A nanobody against a DUF3303 domain protein

The surface our binder covers is a stretch of helix, a loop and a strand on a DUF3303 domain-containing protein from the Asgard group. The binder is a nanobody of 126 residues. Every structure and outcome here is a computed prediction, and none comes from an experiment.

Here is the target: MIFMLTAWYPYPKTKEVVEKTVSASQLPDYIKKWQAFGTPDGNNGMKVYNLIMVEKDKTDEALIFISKLQSEFTVIDGYVWKIEPCMGVQDALKVLEID

And here is the starting nanobody: QVQLQESGGGLVQAGGSLRLSCAASERTYSIFLVGWFRQGPGKEREFAAAIMWIGGNTYYADSVKGRFTISRDNDKNTVYLQMNSLKPDDTAVYYCAAAGEYDRDEIPDPSFYDYWGQGTQVTVSS

Computed backbone of the complex, before any changes:
């Protein structure tokens, strides 16, 4: 399973977000990969994309863990987030009925 | 972009202890994993230990497990390697390395790490 976690926070909050990231809860073993990419987003502040790959049989547990982790960041004024399930190429080909 | 500096190497007698430090530059926002690798005389660089910058999960090579402890100080952007019960075979140049992403299966692979320190010599005498 692949999740896209997107977060936004005000530009002045960058140091607080980094410090809280470093002190976050340990990642469970079913988190296989995590990549993060940051960019300024105009009036919306800093934007961070997170691609998170999870063991297929741990989707519900991972969703809860990621959501709890993000809820810890909401103590930072202006921090907002969303999480999206994503299809890999093989699943997208099944939807399009391409063999 | 990320600069790593090792310290704490030196000469120590067998059975002794040593603590290595790896200080990262102020701009460490893209680091997920910090590892220690070592290269003995005439040998290839090998994995010793790693710690996740997020969450603090630790990983050890079998050859050092129970003797080495990796830890971090979040306030100082520093990772430590406490080496106990040192053996002559632990003699090596120890390198700190960092990766800008997390991959559970690539932790022991030197090619996964994007940033490397200059190394610090550890010599264990009989």
């Amino acid at each position: 399973m692949i999740f896209m976690l997107t977060a936004w926070y005000p530009y002045p909050k960058t140091k607080e977000v980094v410090e809280k990231t470093v002190s976050a809860s340990q990642l469970p073993d079913y988190i296989k990969k995590w990549q993060a990419f940051g960019t300024p987003d105009g009036n919306n502040g800093m934007k961070v994309y997170n691609l998170i790959m999870v063991e297929k049989d741990k989707t519900d547990e991972a969703l809860i863990f990621i959501s709890k982790l993000q809820s810890e960041f909401t103590v930072i004024d202006g921090y907002v987030w969303k999480i999206e399930p994503c299809m890999g190429v093989q699943d997208a080909l099944k939807v399009l009925e391409i063999d | 972009q990320v600069q790593l500096q090792e310290s704490g190497g030196g000469l120590v007698q067998a059975g002794g202890s040593l603590r290595l430090s790896c200080a990262a530059s102020e701009r460490t926002y893209s680091i997920f994993l910090v590892g220690w690798f070592r290269q003995g005389p005439g040998k290839e660089r090998e994995f010793a230990a790693a710690i996740m910058w997020i969450g603090g999960n630790t990983y050890y090579a079998d050859s050092v497990k129970g003797r080495f402890t990796i830890s971090r100080d979040n306030d100082k952007n520093t990772v430590y390697l406490q080496m106990n019960s040192l053996k002559p075979d632990d003699t090596a140049v120890y390198y700190c390395a960092a990766a800008g992403e997390y991959d559970r299966d690539e932790i022991p692979d030197p090619s996964f790490y994007d940033y490397w320190g200059q190394g610090t010599q550890v010599t264990v005498s009989s």

We number sequentially along each chain, without an antibody scheme. Substitutions are always in the nanobody, and target residues are marked as such. Each mutant is built on the incumbent, the best design so far, and compared with it.

We begin with W53R+E101V. In CDR2, W53 rests on target V22, while E101 in CDR3 packs against target Q35 and hydrogen bonds to it. The mutant scores level with the incumbent and is set aside. R53 only grazes the target, and V101 keeps the packing without the hydrogen bond. New contacts from I54 to target L27 and W34 may offset the losses.

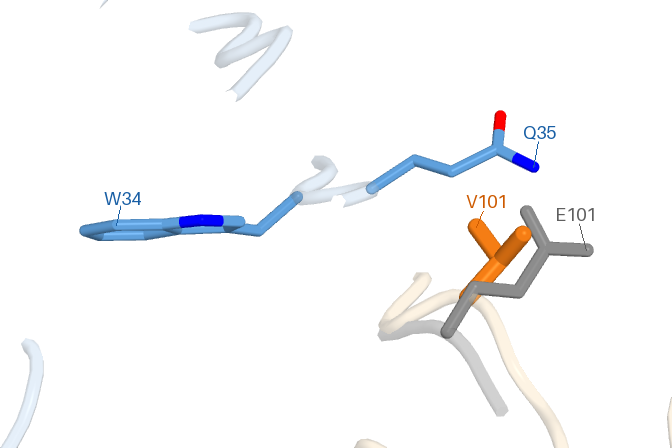
E101V beside target W34 and Q35, with the old side chain gray, the new one orange and target residues blue. The close-ups each come from a single predicted structure, whose polar contacts are dashed; a bond that most other predictions lack is treated as absent in the text.

W53R+G100L pairs the same change over target V22 with one at a CDR3 glycine that has no lasting contact. Predicted binding is essentially unchanged. L100 finds no stable partner, and I54 again reaches target L27 and W34. The tryptophan seems dispensable, but we keep the starting design.

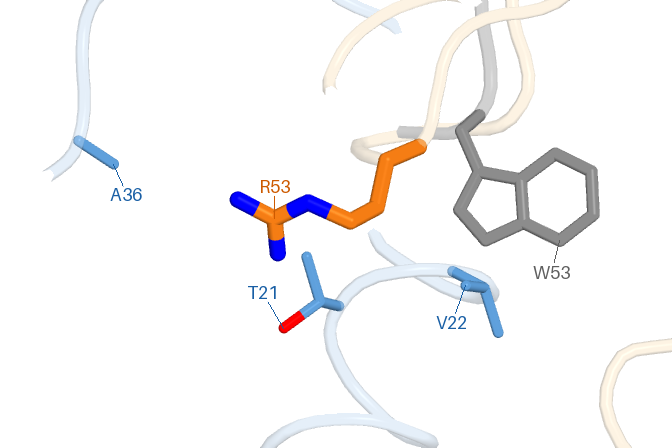
W53R near target T21, V22 and A36.

In CDR1, Y29F+F32I alters a tyrosine lying on target V18 and a phenylalanine lying on target W34 and A36. This is a poorer predicted binder. F29 shifts to target G38, I32 hardly reaches its partners, and E101 loses its hydrogen bond. A short, branched side chain may suit position 32 badly, though either substitution could be responsible.

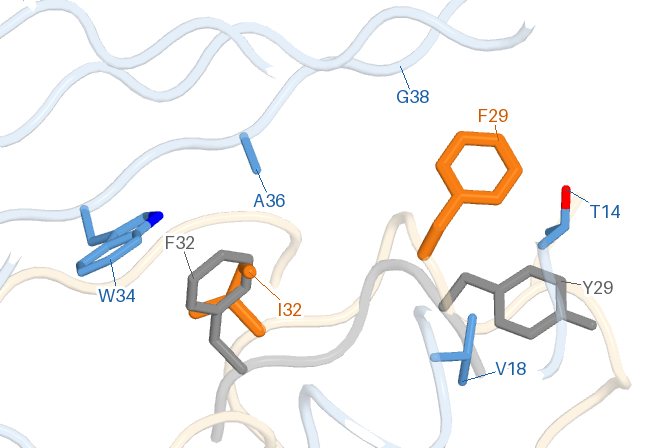
Y29F+F32I with target V18, W34, A36 and G38.

F32M+F112H replaces that same ring on target W34 and A36, plus a CDR3 residue with no persistent contact. The pair is predicted to improve binding and becomes the incumbent. M32 holds target W34 and I54 joins it there, although E101 again loses its hydrogen bond. Flexible methionine may fit the tryptophan well, but we cannot separate its effect from that of H112, which remains off the target.

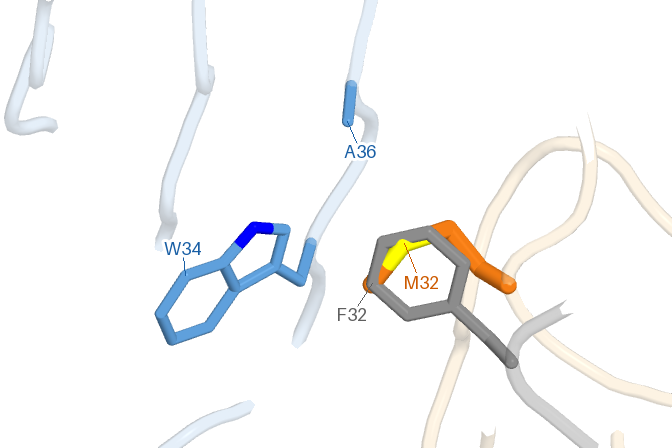
F32M beside target W34 and A36.

Now take T28N+Y102N. T28 in CDR1 has no regular partner, whereas Y102 in CDR3 lies along target I31 to W34 and makes a backbone hydrogen bond with the latter. The mutant scores far below the incumbent, and no reliable pose emerges. Losing the broad aromatic surface is the likely cause.

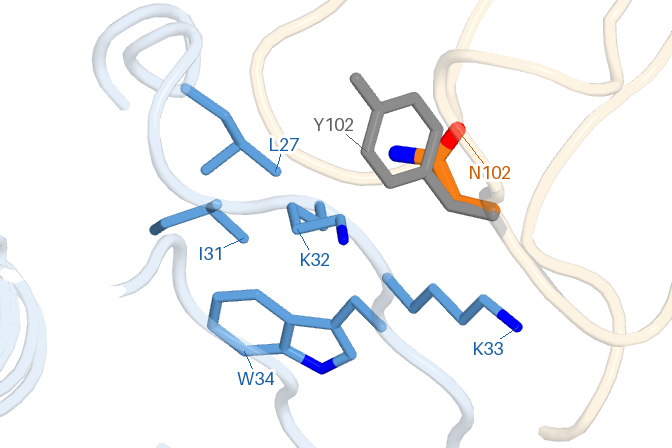
Y102N with target L27 and I31 to W34.

G100T+Y102P changes that strand-hugging tyrosine along with a glycine that now brushes target W34 and Q35. The predicted effect is strongly negative, and the nanobody cannot be placed with confidence. Proline lacks both the aromatic ring and a backbone NH, so it plausibly disrupts pairing with the strand.

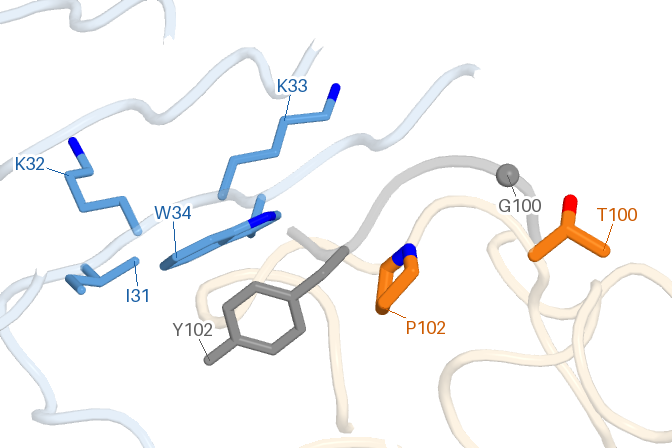
G100T+Y102P near target I31 to W34.

In T28S+W53R, the threonine has no firm contact, and the tryptophan by now only skims target V18, T21 and V22. This mutant is expected to be a stronger binder, and both substitutions carry forward. S28 stays free, R53 remains peripheral, and Y29 gains target T14. These contacts do little to explain the gain.

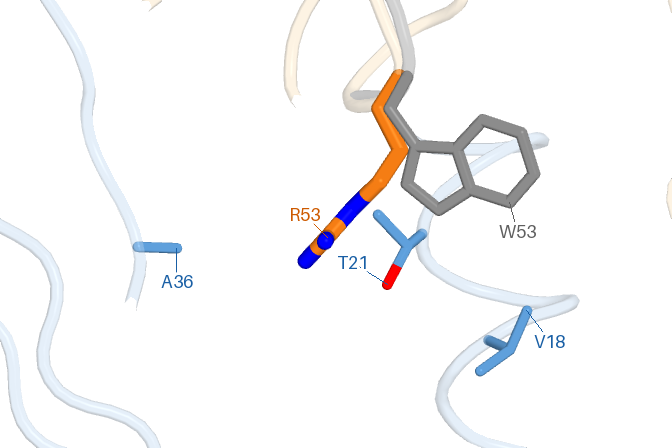
W53R with target V18, T21 and A36.

Y29K+G56S changes the tyrosine on target T14 and a CDR2 glycine at the fringe of target V22 and Q26. It scores about even, so the incumbent stays. K29 loses contact, while S56 hydrogen bonds to the backbone of target V22. The two effects may cancel, or both may be small.

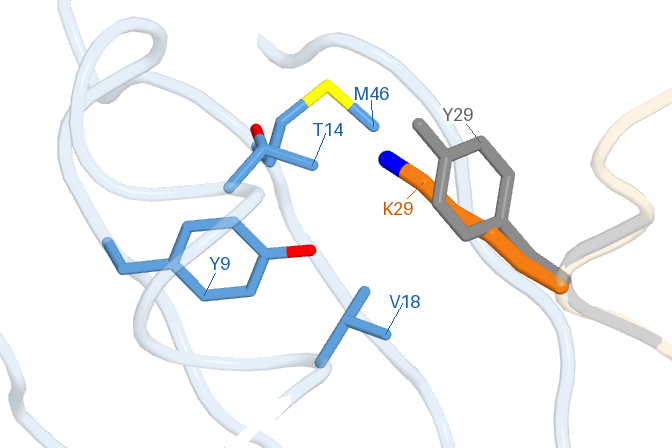
Y29K near target Y9, T14, V18 and M46.

G55H+R104S involves both CDR2 and CDR3. G55 makes a backbone hydrogen bond with target T21. R104 bonds to the backbones of target D29 and K32, packs on the latter, and forms a salt bridge with target E55. The pair is predicted to impair binding severely, leaving no trustworthy pose. Serine cannot span the arginine's network, and histidine may crowd the glycine's site.

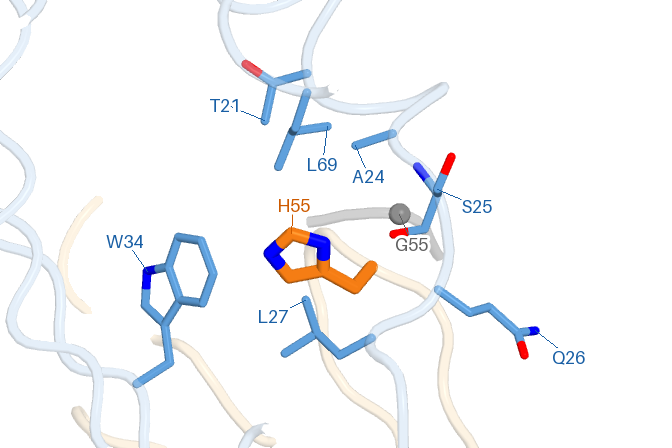
G55H with target T21, A24 to L27 and W34.

With D103N+R104G, we change the aspartate that forms a salt bridge with target K33 and the arginine that forms one with target E55. We get a much poorer predicted binder with no dependable placement. Removing both complementary charges probably unfastens CDR3.

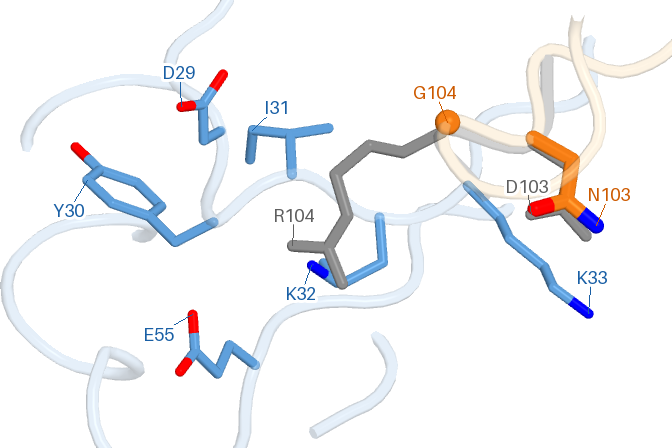
D103N+R104G with target D29 to K33 and E55.

Y29I+R53E replaces the tyrosine on target T14 and the arginine that skirts target T21 and V22. The predicted effect is neutral, and neither is kept. I29 settles on target G38 and V48, R27 reaches target V18, and S30 bonds to the backbone of target A36. E53 stays marginal, suggesting that charge matters little there.

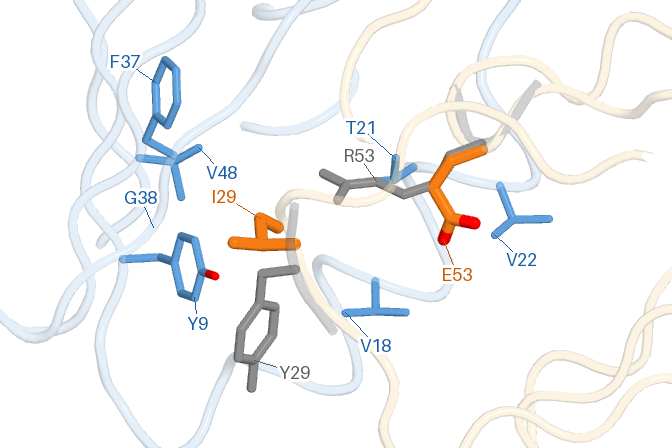
Y29I+R53E with target T21, V22, G38 and V48.

Within CDR2, G55S+N57M alters the glycine bonded to target T21 and an asparagine that packs on target Q26 and L27 and bonds to the leucine's backbone. We expect a far weaker binder, and its pose is unresolved. Methionine cannot replace the amide's hydrogen bond, and even serine may be too large at 55.

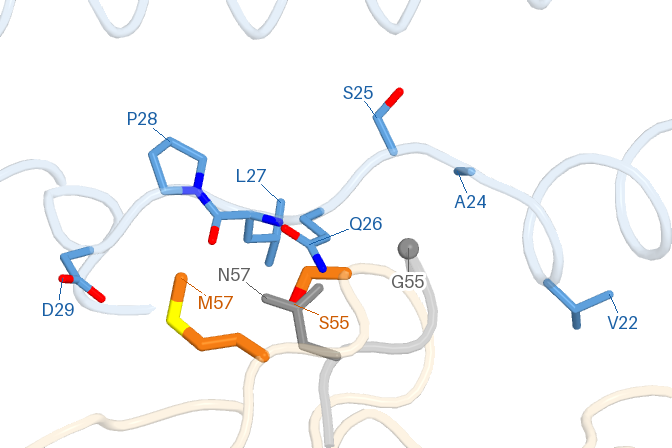
G55S+N57M near target V22 and A24 to D29.

G55S+E101Y takes the same glycine at target T21 together with the glutamate on target Q35. It scores far below the incumbent. Y101 keeps its partner, but S55 loses the backbone bond. Y29, M52 and I54 each lose a contact, while Y102 gains target L27. This suggests that a side chain at 55 displaces CDR2, although Y101 may contribute.

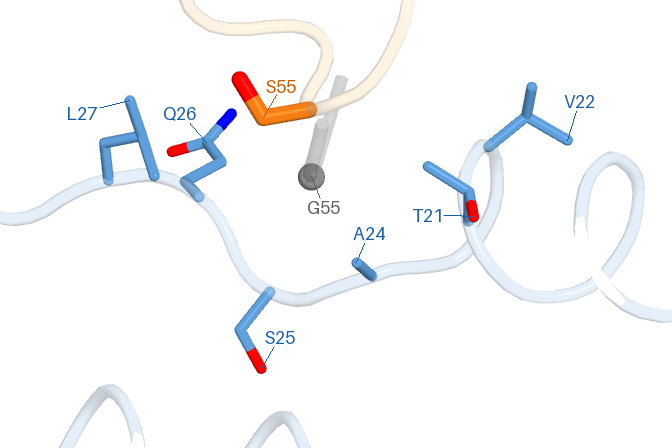
G55S beside target T21, V22 and A24 to L27.

Y29S+R104E changes the tyrosine on target T14 and the arginine linking target D29, K32 and E55. The predicted effect is large and negative. S29 scarcely meets the target. E104 keeps the backbone bond to target K32 and forms a salt bridge with it, but loses target D29 and E55. The charge reversal is the likelier culprit, since other changes at 29 were tolerated.

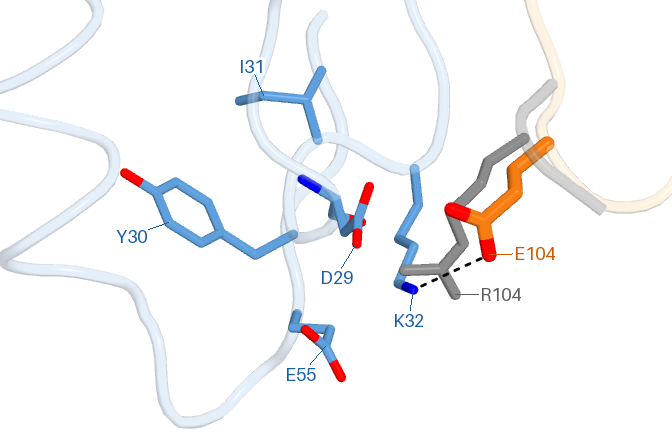
R104E with target D29 to K32 and E55.

I54V+D103E shortens the residue on target T21 and W34 and lengthens the one paired with target K33. The mutant is expected to be a weaker binder. Both residues keep their partners, and M52 even gains target W34, so the contacts offer no explanation. Exact side-chain length may matter.

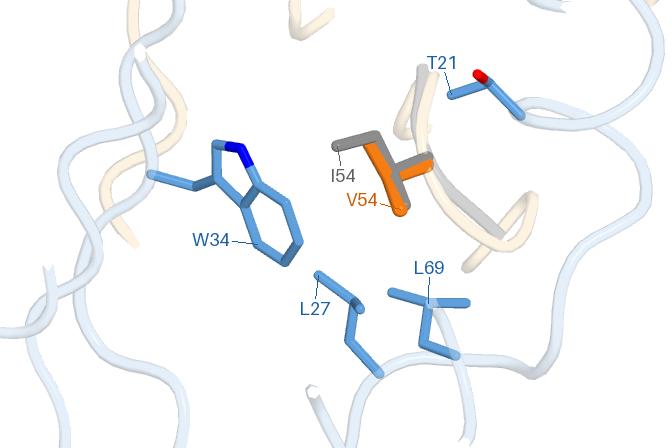
I54V with target T21, L27, W34 and L69.

D103H+R104K returns to the charged partners of target K33 and E55. It is predicted to impair binding. K104 reproduces the arginine's contacts, but H103 packs on target K33 without a salt bridge, and framework N74 loses target V22. The missing negative charge is a plausible cost.

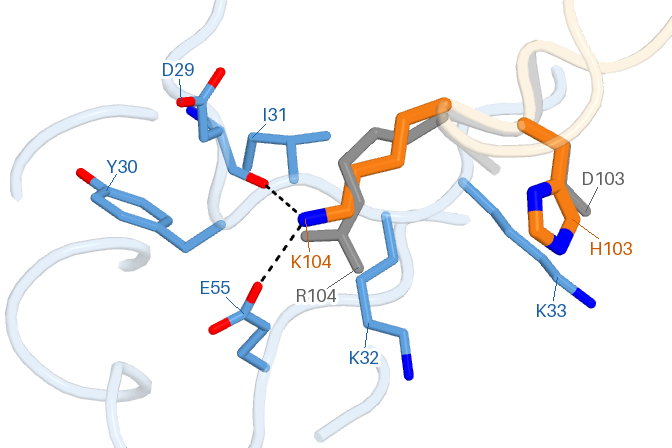
D103H+R104K with target D29 to K33 and E55.

G55I+Y102S replaces the glycine at target T21 and the tyrosine along target I31 to W34. This is a far poorer predicted binder, for which no convincing pose is found. Added bulk at one site and lost packing at the other could each account for it.

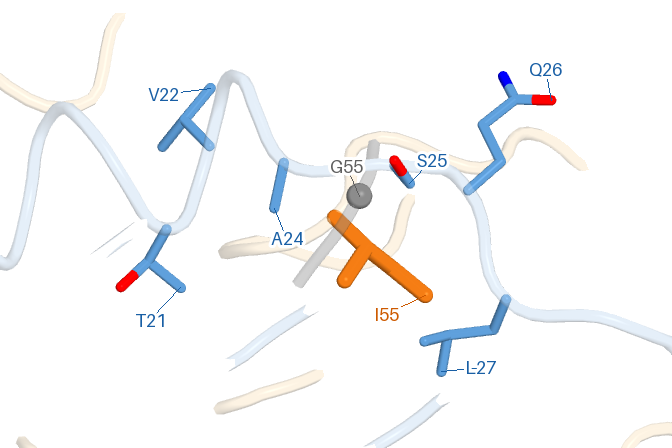
G55I, laid onto the earlier design's pose, with target T21, V22 and A24 to L27.

G100L+E101V changes a glycine lightly touching target W34, Q35 and A36, and the glutamate packed on target Q35. It scores above the incumbent and takes its place. L100 makes only glancing contact and V101 keeps the packing, so no new contact explains the gain. Valine's preference for extended backbone might help. Each substitution was earlier part of a neutral pair with W53R, so context may matter.

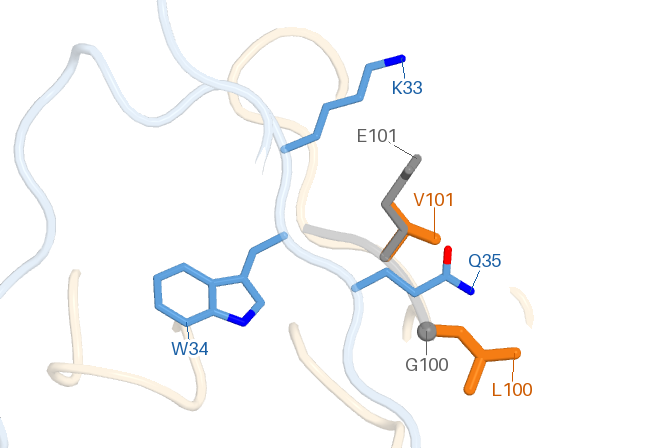
G100L+E101V beside target K33, W34 and Q35.

The best design overall thus carries T28S+F32M+W53R+G100L+E101V+F112H. It scores far above the start, with a confidently modelled interface.

Here is its sequence: QVQLQESGGGLVQAGGSLRLSCAASERSYSIMLVGWFRQGPGKEREFAAAIMRIGGNTYYADSVKGRFTISRDNDKNTVYLQMNSLKPDDTAVYYCAAALVYDRDEIPDPSHYDYWGQGTQVTVSS

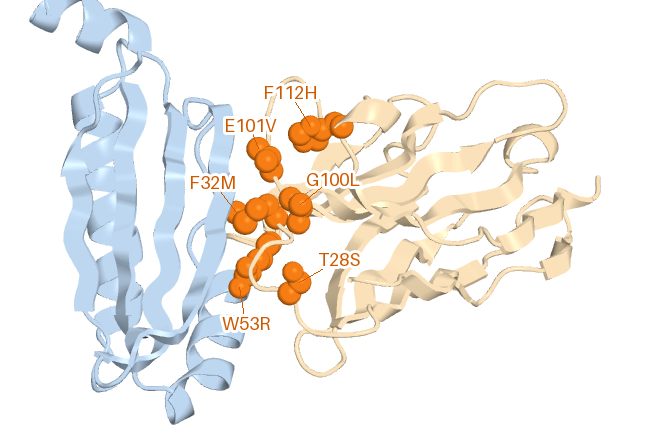
The final complex, with the target pale blue, the binder pale orange and side chains that differ from the start as orange spheres.

So what does this target want? With the caution that all substitutions came in pairs, the predictions favor a CDR3 lying along the target's strand, with aromatic Y102 on target K33 and W34, acidic D103 facing target K33, and long, basic R104 reaching target E55. In CDR2 they favor glycine at 55, against the backbone of target T21, and a hydrogen-bonding N57 at target L27. Nonpolar M32 and I54 cover target W34, M52 covers target L27, and V101 suffices at target Q35. Framework R72 and N74 rest on target V22, while D75 sits near the like charge of target E19, though none of these three was varied.

Positions 29 and 53 appear to accept varied chemistry. The predictions argue against any side chain at 55, losing the ring at 102, and removing or reversing the charges at 103 and 104.